# Reading an antibody interface on an ACT domain, one mutant at a time

The target is an ACT domain-containing protein from Actinomycetota, and the sequence used here may be only one domain of it. ACT domains are small folds that often bind amino acids and regulate enzymes.

Target sequence: MKVKQLTVFLENRSGRLAEVADILGRADINIRGFSTTEAAEYGILRLILTDPERARALLHDAGFTTHFSEVLCVKVEDVPGGLAGVLAQLAGAGVSIDYLYSISFWNICFAVRDIDRAVDLLKDEVTLLTDEEVRGL

The binder is an antibody Fv, a heavy and a light variable domain. Starting sequence: VH: QVQLQESGPGLVKPSETLSLTCAVSGHSISENDILGWIRQPPGRGLEWIGSILFFGPARTNPSLKSRATISVDTSKNQFSLKLNSVTAADTAVYYCARHTLQRPGFQYWGQGTLVTVSS VL: DIQLTQSPSFLSASVGDRVTIICRASQGISNKLAWYQQKPGKAPKLLIYAASNLQSGVPSRFSGSGSGTEFTLTISSLQPEDFATYYCQQNKDLPLTFGQGTKVEIK

The two are predicted to dock like this:
Amino acid sequence: MKVKQLTVFLENRSGRLAEVADILGRADINIRGFSTTEAAEYGILRLILTDPERARALLHDAGFTTHFSEVLCVKVEDVPGGLAGVLAQLAGAGVSIDYLYSISFWNICFAVRDIDRAVDLLKDEVTLLTDEEVRGL
Amino acid sequence: QVQLQESGPGLVKPSETLSLTCAVSGHSISENDILGWIRQPPGRGLEWIGSILFFGPARTNPSLKSRATISVDTSKNQFSLKLNSVTAADTAVYYCARHTLQRPGFQYWGQGTLVTVSS
Amino acid sequence: DIQLTQSPSFLSASVGDRVTIICRASQGISNKLAWYQQKPGKAPKLLIYAASNLQSGVPSRFSGSGSGTEFTLTISSLQPEDFATYYCQQNKDLPLTFGQGTKVEIK
């Protein structure tokens, strides 16, 4: 019930994001979802992918610094209040969210504190996708 | 309750290496943490030394001319500063600090440690 | 490097006064500015991030405004615990830089 996220560190230059997308596209690796974040020190690209292990190898060979981490991916109903309901469940369980972003088919990835505890608290309250399910979207 | 605590020698001789460690408690260092070193000479303003995101490359102030090295030790939940070839101009209170990618501005600071560079 | 210049460098005020501190950047930094309070012997404390967002736990008498090259920290009614040195800091580009500080003292 934990999903593998690939983080790619970008210098603050235009074109580096496009380069990553091109490398993945040429390798037939689908992007299930992504998020970008910038701080003065770094540009950060977060990716949910069909083949994250191969993506890391390709990006490493292209000179990018990368890192795997784990996130929760929660199914959200595409109706008014769907996201609010899921956020209320996470809040009610006391799950602390570091960041979140949407991925394909109205699923939401959450980076949370103490992810193993969060899985135990949420597995019967929300629909958590497995890594295999996210890859097969 | 995230807490940061600096440690290291308070006195360093000229030309030697200043070495400090910041212990992080109440939080495991993660890929969302940008960990920084900032210094303040006595009675003066603040100077950013550098930052590091966990597995990212370190970024250091060019004014330090590659003398500064920042590293992370995940097994100890710590990060460190080494500053080579110090002079009296490096005498300062040294702070470790933390901000996140989503919220710039150093929200968490250590208490600071004075390092004096003197013969 | 982006230079930040604070004005005034020194300010004498009474409890209850409205205090305004200005930070001017040498080039546009959008809203990438933070404000800190520092008391003697203590680490800086974050007050405002992204020019205008109040940090959790900071009293509502503190507010920030501005964008681009000019930014303002306002204390609407100065309290005894607000006598400190205030710093602005830009986080638009490296190296990260701080203003020279504004010391607020009791009149």
């Amino acid at each position: 019930m934990k999903v593998k996220q690939l983080t790619v560190f970008l210098e603050n230059r235009s074109g580096r994001l496009a380069e990553v997308a091109d490398i993945l596209g040429r390798a037939d690796i689908n992007i299930r979802g992504f998020s970008t974040t910038e701080a003065a020190e770094y540009g950060i690209l977060r990716l949910i992918l069909t083949d994250p292990e191969r993506a890391r190898a390709l990006l490493h060979d292209a000179g990018f610094t990368t890192h795997f981490s784990e996130v929760l991916c929660v199914k959200v109903e595409d109706v008014p209040g769907g996201l609010a309901g899921v956020l209320a469940q996470l809040a009610g369980a006391g799950v602390s969210i570091d960041y979140l972003y949407s991925i394909s088919f109205w699923n939401i990835c959450f980076a949370v504190r103490d992810i193993d505890r969060a899985v135990d608290l949420l597995k019967d309250e929300v629909t958590l996708l497995t890594d295999e399910e996210v890859r097969g979207l | 309750q995230v807490q940061l605590q600096e440690s290291g020698p308070g006195l360093v001789k000229p030309s030697e290496t200043l070495s400090l460690t910041c212990a992080v408690s109440g939080h495991s260092i993660s890929e969302n943490d940008i960990l920084g070193w900032i210094r303040q000479p006595p009675g003066r303003g603040l100077e950013w030394i550098g930052s590091i995101l966990f597995f990212g490359p370190a970024r250091t102030n060019p004014s330090l001319k590659s003398r500064a090295t920042i590293s992370v030790d995940t097994s100890k939940n710590q990060f460190s500063l080494k500053l080579n070839s110090v002079t009296a101009a490096d005498t300062a209170v040294y702070y470790c600090a933390r901000h996140t990618l989503q919220r710039p501005g150093f929200q968490y600071w250590g208490q600071g440690t004075l390092v004096t560079v003197s013969s | 490097d982006i230079q930040l210049t604070q004005s005034p460098s020194f300010l004498s005020a009474s409890v209850g006064d409205r205090v305004t501190i200005i930070c001017r950047a040498s080039q546009g930094i959008s809203n990438k500015l933070a404000w800190y309070q520092q008391k003697p012997g203590k680490a800086p404390k974050l007050l405002i991030y992204a020019a205008s967002n109040l940090q959790s736990g900071v009293p509502s008498r503190f507010s920030g405004s501005g964008s681009g090259t000019e930014f303002t920290l306002t204390i609407s009614s100065l309290q005894p615990e607000d006598f400190a040195t205030y710093y602005c800091q830009q986080n638009k580009d490296l190296p990260l830089t701080f203003g020279q500080g504004t010391k607020v003292e009791i009149k």

Residues are numbered sequentially along each chain shown. The site combines strands and loops. Target F9, Y42 and I44 offer greasy or aromatic surface, target E41 brings negative charge, and target R46 brings positive charge. Target Q5, H67, S69 and Y99 add polar groups. At the start, the heavy chain makes most of the contacts, while light L94 packs on target A40 and E41.

The structures and the binding outcomes alike are computed predictions; nothing here has been measured. Each mutant is compared with the parent sequence, meaning the best design so far.

## Heavy F55A and heavy R59N

Q: Both substitutions are in CDR-H2 and shorten a side chain. How does the double mutant compare with the parent sequence?

A: It is a poorer predicted binder, so the parent sequence stays. Heavy F55 packs on target H67, and A55 keeps only slight contact there. Heavy R59 hydrogen-bonds to the backbone of target E41 and packs on E41 and Y42; N59 keeps the hydrogen bond but loses the packing. The smaller side chains probably cover less surface, though the two effects can't be separated.

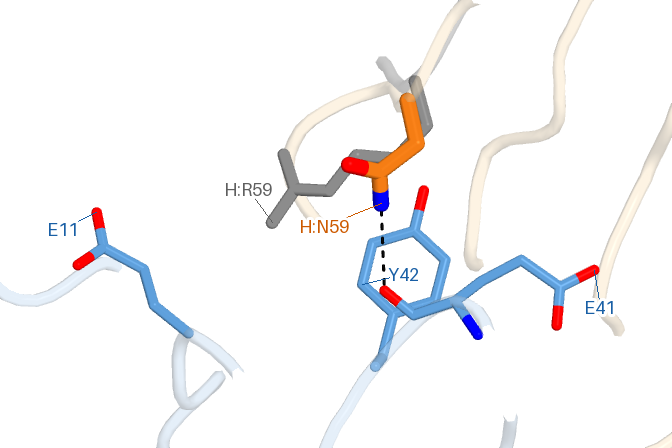
Heavy R59N near target E11, E41 and Y42, with the old side chain in gray, the new one in orange and the target's residues in blue. Dashes in these pictures mark polar contacts in a single prediction; the text counts only contacts that most of the models share.

## Heavy S51F

Q: What happens when a small polar serine in CDR-H2 becomes a large aromatic phenylalanine?

A: The substitution is predicted to be severely damaging, and it is dropped. Heavy S51 hydrogen-bonds to target E41 and packs against it. The model can't place F51 with confidence, so its contacts are unknown. A likely reason is size: a tight spot that suits serine may have no room for a bulky ring.

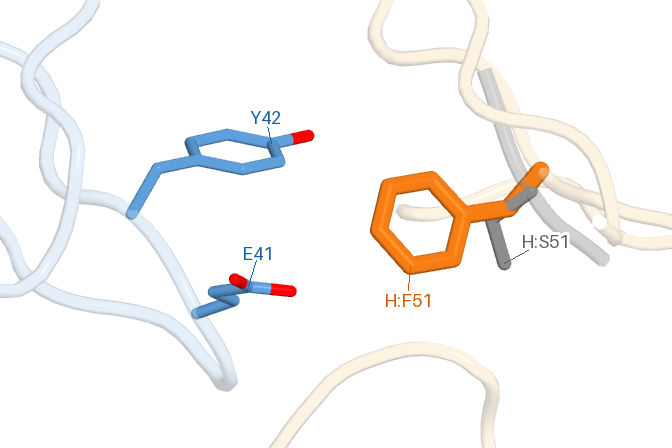
Heavy S51F, shown with target E41 and Y42.

## Heavy L53F and light L96Y

Q: Here CDR-H2 and CDR-L3 each gain an aromatic ring. Does the pair help?

A: No, the mutant is a poorer predicted binder, and the parent sequence is kept. Yet heavy F53 retains the contacts of L53: packing on target F9, Y42 and I44, plus a backbone hydrogen bond to Y42. Light Y96 even adds packing on target A40 and E41 and a hydrogen bond to E41. The contacts don't explain the loss, nor show which substitution causes it.

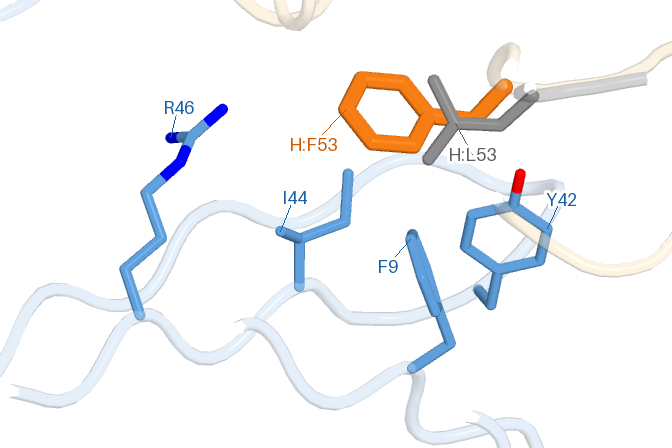
Heavy L53F beside target F9, Y42, I44 and R46.

## Heavy L53R

Q: What if the same CDR-H2 leucine becomes a long, charged arginine?

A: This mutant is a far poorer predicted binder, so L53 remains. The leucine sits among target F9, Y42 and I44, whereas R53 has no reliably modelled position. Burying a positive charge against such greasy surface is probably costly.

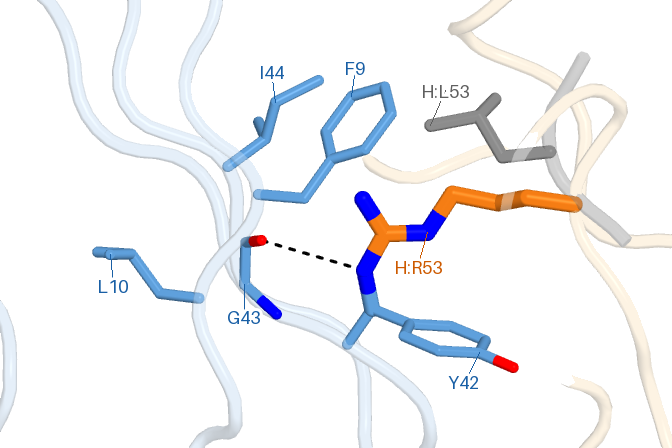
Heavy L53R, drawn with target F9, L10, Y42, G43 and I44.

## Heavy L53A

Q: And if heavy L53 is instead trimmed to alanine?

A: The substitution is predicted to be tolerated, with binding about level with the parent sequence, which is retained. A53 still packs on target F9 and Y42 and keeps the backbone hydrogen bond to Y42; only the packing on I44 goes. Alanine is smaller but still nonpolar, which may be enough here.

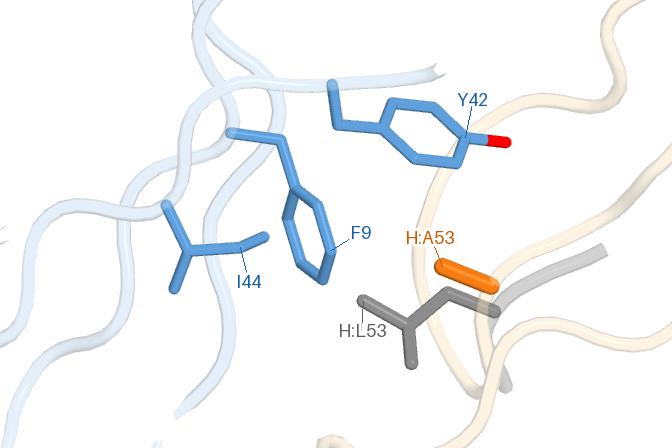
Heavy L53A near target F9, Y42 and I44.

## Heavy F54H and heavy F55G

Q: Two neighboring phenylalanines in CDR-H2 become histidine and glycine. What does the prediction say?

A: The pair is predicted to be advantageous, and both substitutions carry forward into a new parent sequence. F55 gives up its packing on target H67, and G55 makes only light contacts. H54, like F54, grazes H67. Meanwhile heavy E31 in CDR-H1 swaps a hydrogen bond to target Y99 for one to H67, and its backbone gains one to R46. Losing a bulky ring may let the nearby polar contacts rearrange, but neither substitution can claim the credit alone.

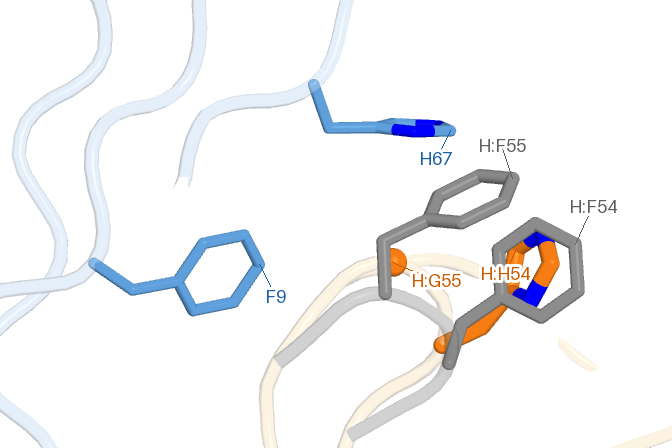
Heavy F54H and F55G around target F9 and H67.

## Heavy E31L and heavy I34N

Q: In CDR-H1, a charged residue turns greasy and a greasy one turns polar. Is the exchange worthwhile?

A: It gives a poorer predicted binder, and neither substitution is kept. Heavy E31 hydrogen-bonds to target H67 and S69, and through its backbone to R46; L31 only packs on H67. At the other position, I34 packs on target E41, while N34 hydrogen-bonds to it. Leucine can't replace the glutamate side chain's hydrogen bonds, a plausible cause, although the effect of I34N is not isolated.

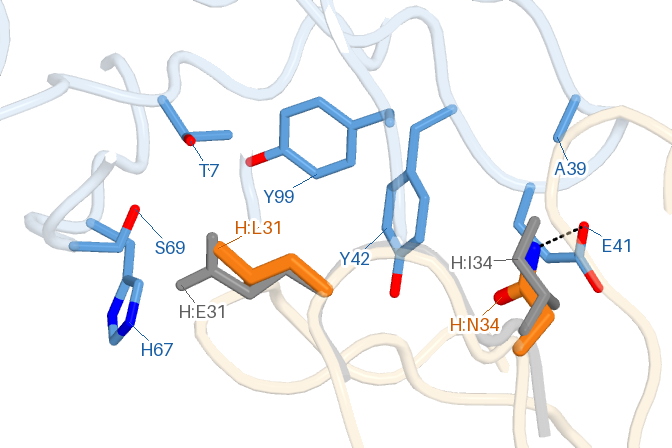
Heavy E31L and I34N among target T7, A39, E41, Y42, H67, S69 and Y99.

## Heavy G55L

Q: Can a leucine at heavy position 55 improve on the glycine now there?

A: It is predicted to be damaging, so G55 stays. L55 does pack on target H67, where glycine has only faint contact. But heavy E31 loses its hydrogen bonds to target H67 and R46 and turns to Y99 instead. The added bulk may disturb this neighboring polar network.

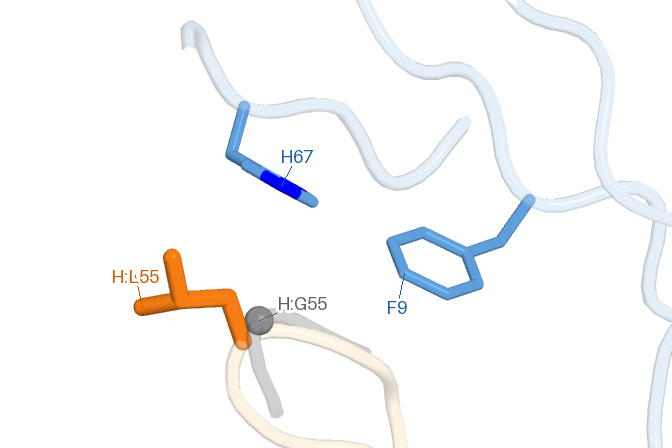
Heavy G55L next to target F9 and H67.

## Heavy P57L and light K92Y

Q: What follows from replacing a rigid CDR-H2 proline with leucine, and a CDR-L3 lysine with tyrosine?

A: The result is a much poorer predicted binder, and the parent sequence is unchanged. Heavy P57 packs on target F9, E11, Y42 and T65; L57 keeps only E11 and Y42, along with the backbone hydrogen bond to Y42. Heavy E31 also loses its hydrogen bonds to R46 and H67. Light position 92 merely brushes target A40 in both versions. Lost packing may contribute, but it hardly accounts for so large a drop, and the pair is not separated.

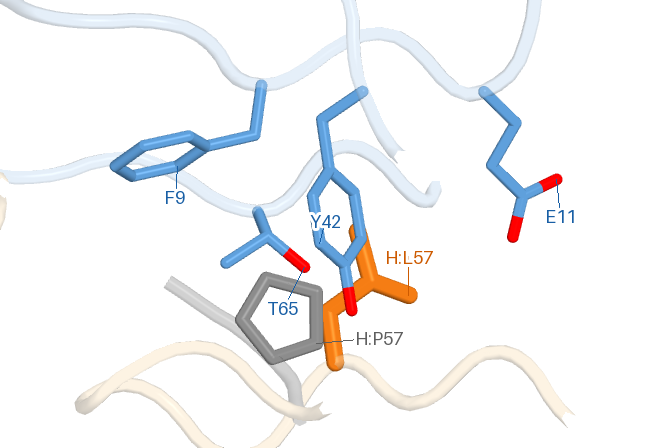
Heavy P57L with target F9, E11, Y42 and T65.

## Heavy P57T and light N91Q

Q: Does a small polar threonine at heavy position 57 fare differently, alongside a longer amide in CDR-L3?

A: Predicted binding is about equal to that of the parent sequence, which is kept. T57 loses the proline's packing but retains the backbone hydrogen bond to target Y42. Heavy E31 forms a salt bridge with target R46 and contacts Y99, while giving up other hydrogen bonds. Light Q91, like N91, only skims target A40. The new charge pairing may offset the lost packing.

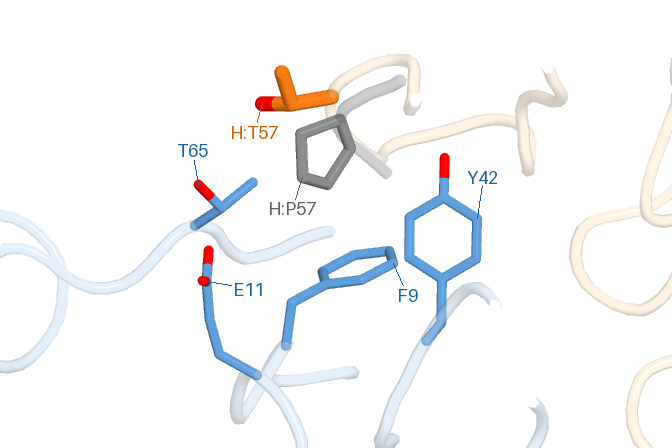
Heavy P57T by target F9, E11, Y42 and T65.

## Heavy Q102R

Q: What does a positive charge do in CDR-H3, in place of a neutral glutamine?

A: Very little: the mutant is predicted to bind about as well as the parent sequence, and Q102 stays. The glutamine makes slight contact with target T37, and R102 makes slight contact with S35 and T37. With so little touching the target either way, a small effect is unsurprising.

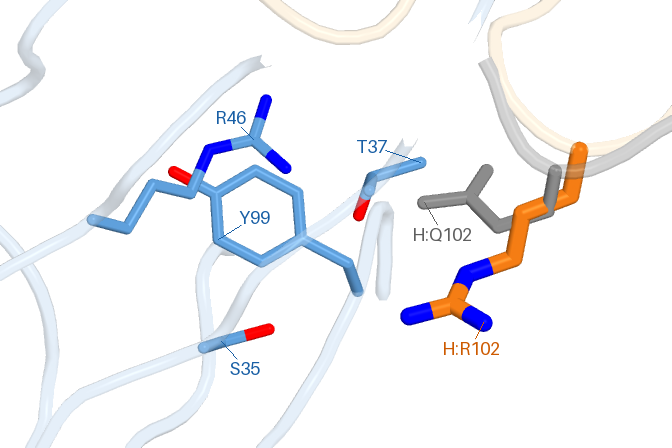
Heavy Q102R and target S35, T37, R46 and Y99.

## Heavy L101R

Q: One residue earlier in CDR-H3, leucine becomes arginine. Is the charge accepted here?

A: This mutant is a poorer predicted binder, so L101 is retained. Heavy L101 packs on target T37 and I44. R101 keeps T37 but loses I44, and its charge lies close to the like charge of target R46. That repulsion is a likely penalty, even though heavy E31 gains a salt bridge with R46.

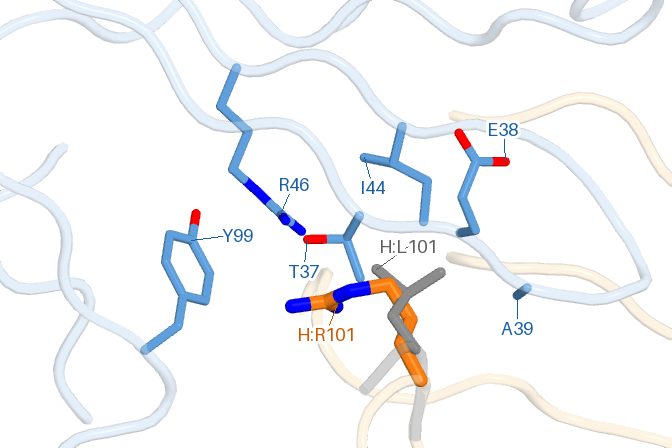
Heavy L101R facing target T37, E38, A39, I44, R46 and Y99.

## Heavy E31D

Q: Aspartate keeps the negative charge of this CDR-H1 glutamate on a shorter side chain. Does the length matter?

A: Apparently so: the substitution is predicted to be advantageous, and D31 joins the parent sequence. E31 hydrogen-bonds to target H67 and S69; D31 hydrogen-bonds to Q5, S69 and Y99 and packs on Y99. The backbone hydrogen bond to R46 survives. The shorter acid may simply suit this polar pocket better.

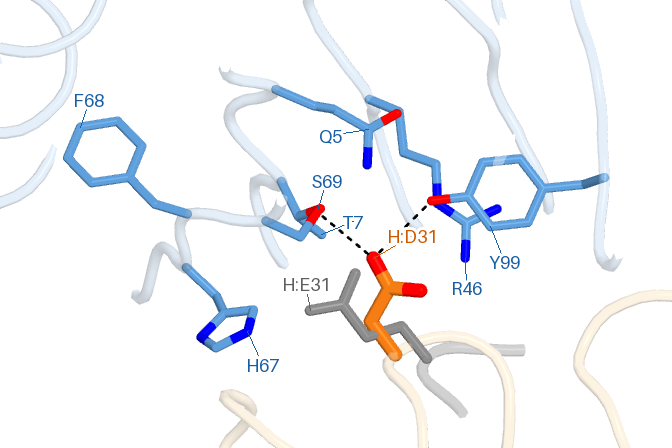
Heavy E31D amid target Q5, T7, R46, H67, F68, S69 and Y99.

## Heavy S51F and heavy R59F

Q: Position 51 receives phenylalanine again, now with a second one at position 59. How does the double mutant do?

A: It is a far poorer predicted binder, and both original residues stay. S51 and R59 both engage target E41, and R59 also packs on Y42. Neither new ring can be placed confidently. S51F was already severely damaging alone in an earlier parent sequence, probably because of its size, so R59F can't be judged separately.

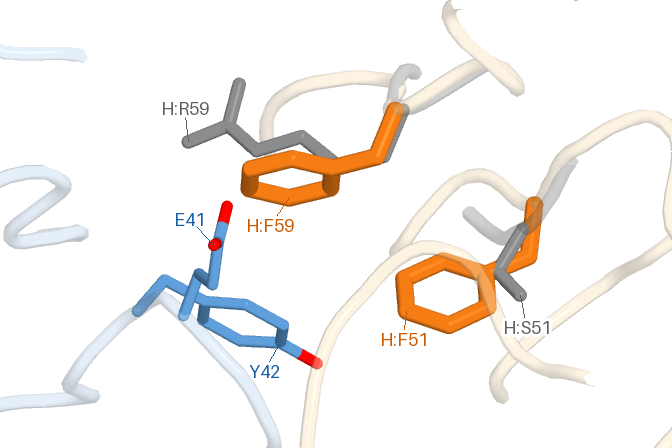
Heavy S51F and R59F close to target E41 and Y42.

## Heavy H54L and heavy G56L

Q: Two leucines enter CDR-H2, replacing a histidine and a glycine. What is the predicted effect?

A: The mutant is a better predicted binder, and both leucines are adopted. L54 loses most of the histidine's contact with target H67, while L56 packs on target F9 and Y42, which G56 barely reached. Some contacts elsewhere disappear, including a hydrogen bond from heavy H27 to target R113. Greasy contact by L56 is a reasonable explanation, but the pair was not split.

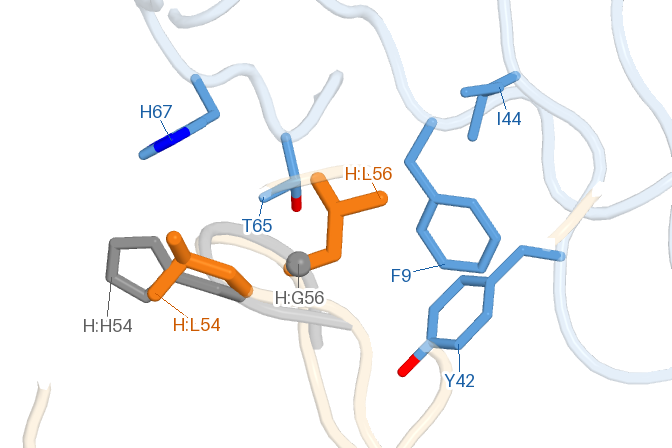
Heavy H54L and G56L with target F9, Y42, I44, T65 and H67.

## The final sequence

This last mutant is the overall best, and is predicted to be a far better binder than the start. It carries heavy E31D, F54L, F55G and G56L.

Final sequence: VH: QVQLQESGPGLVKPSETLSLTCAVSGHSISDNDILGWIRQPPGRGLEWIGSILLGLPARTNPSLKSRATISVDTSKNQFSLKLNSVTAADTAVYYCARHTLQRPGFQYWGQGTLVTVSS VL: DIQLTQSPSFLSASVGDRVTIICRASQGISNKLAWYQQKPGKAPKLLIYAASNLQSGVPSRFSGSGSGTEFTLTISSLQPEDFATYYCQQNKDLPLTFGQGTKVEIK

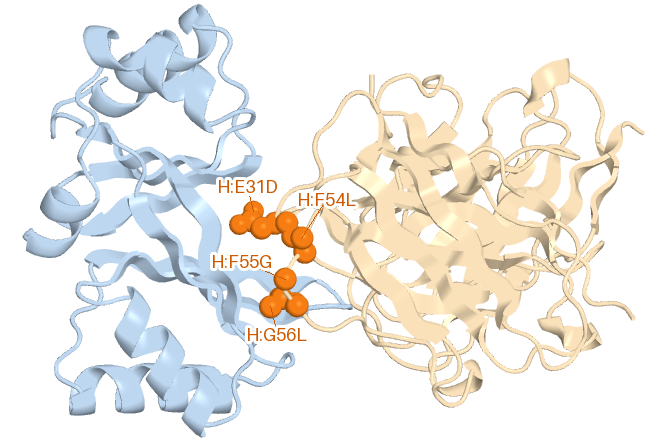
The whole final complex, with the target in pale blue, the binder in pale orange and the changed side chains as orange spheres.

## What this target wants from a binder

The predictions favor a short acidic side chain at heavy position 31, facing target Q5, S69 and Y99. At heavy position 51 they favor a small polar residue beside target E41, and phenylalanine should be avoided.

Around target F9, Y42 and I44, nonpolar side chains suit heavy positions 53 and 101, where arginine is predicted to be damaging. Position 53 tolerates alanine, so filling every gap is not essential. Leucine at position 56 looks promising, though it was tested only together with H54L.

Glycine at position 55 is favored over leucine. Proline at 57 is a sound choice: threonine is tolerated and leucine is doubtful, each judged alongside a light-chain change. Keeping R59 near target E41 also seems prudent, but its replacements were never tested alone. Heavy H99 and light L94 contact E41 too, yet neither was varied, so their importance remains open.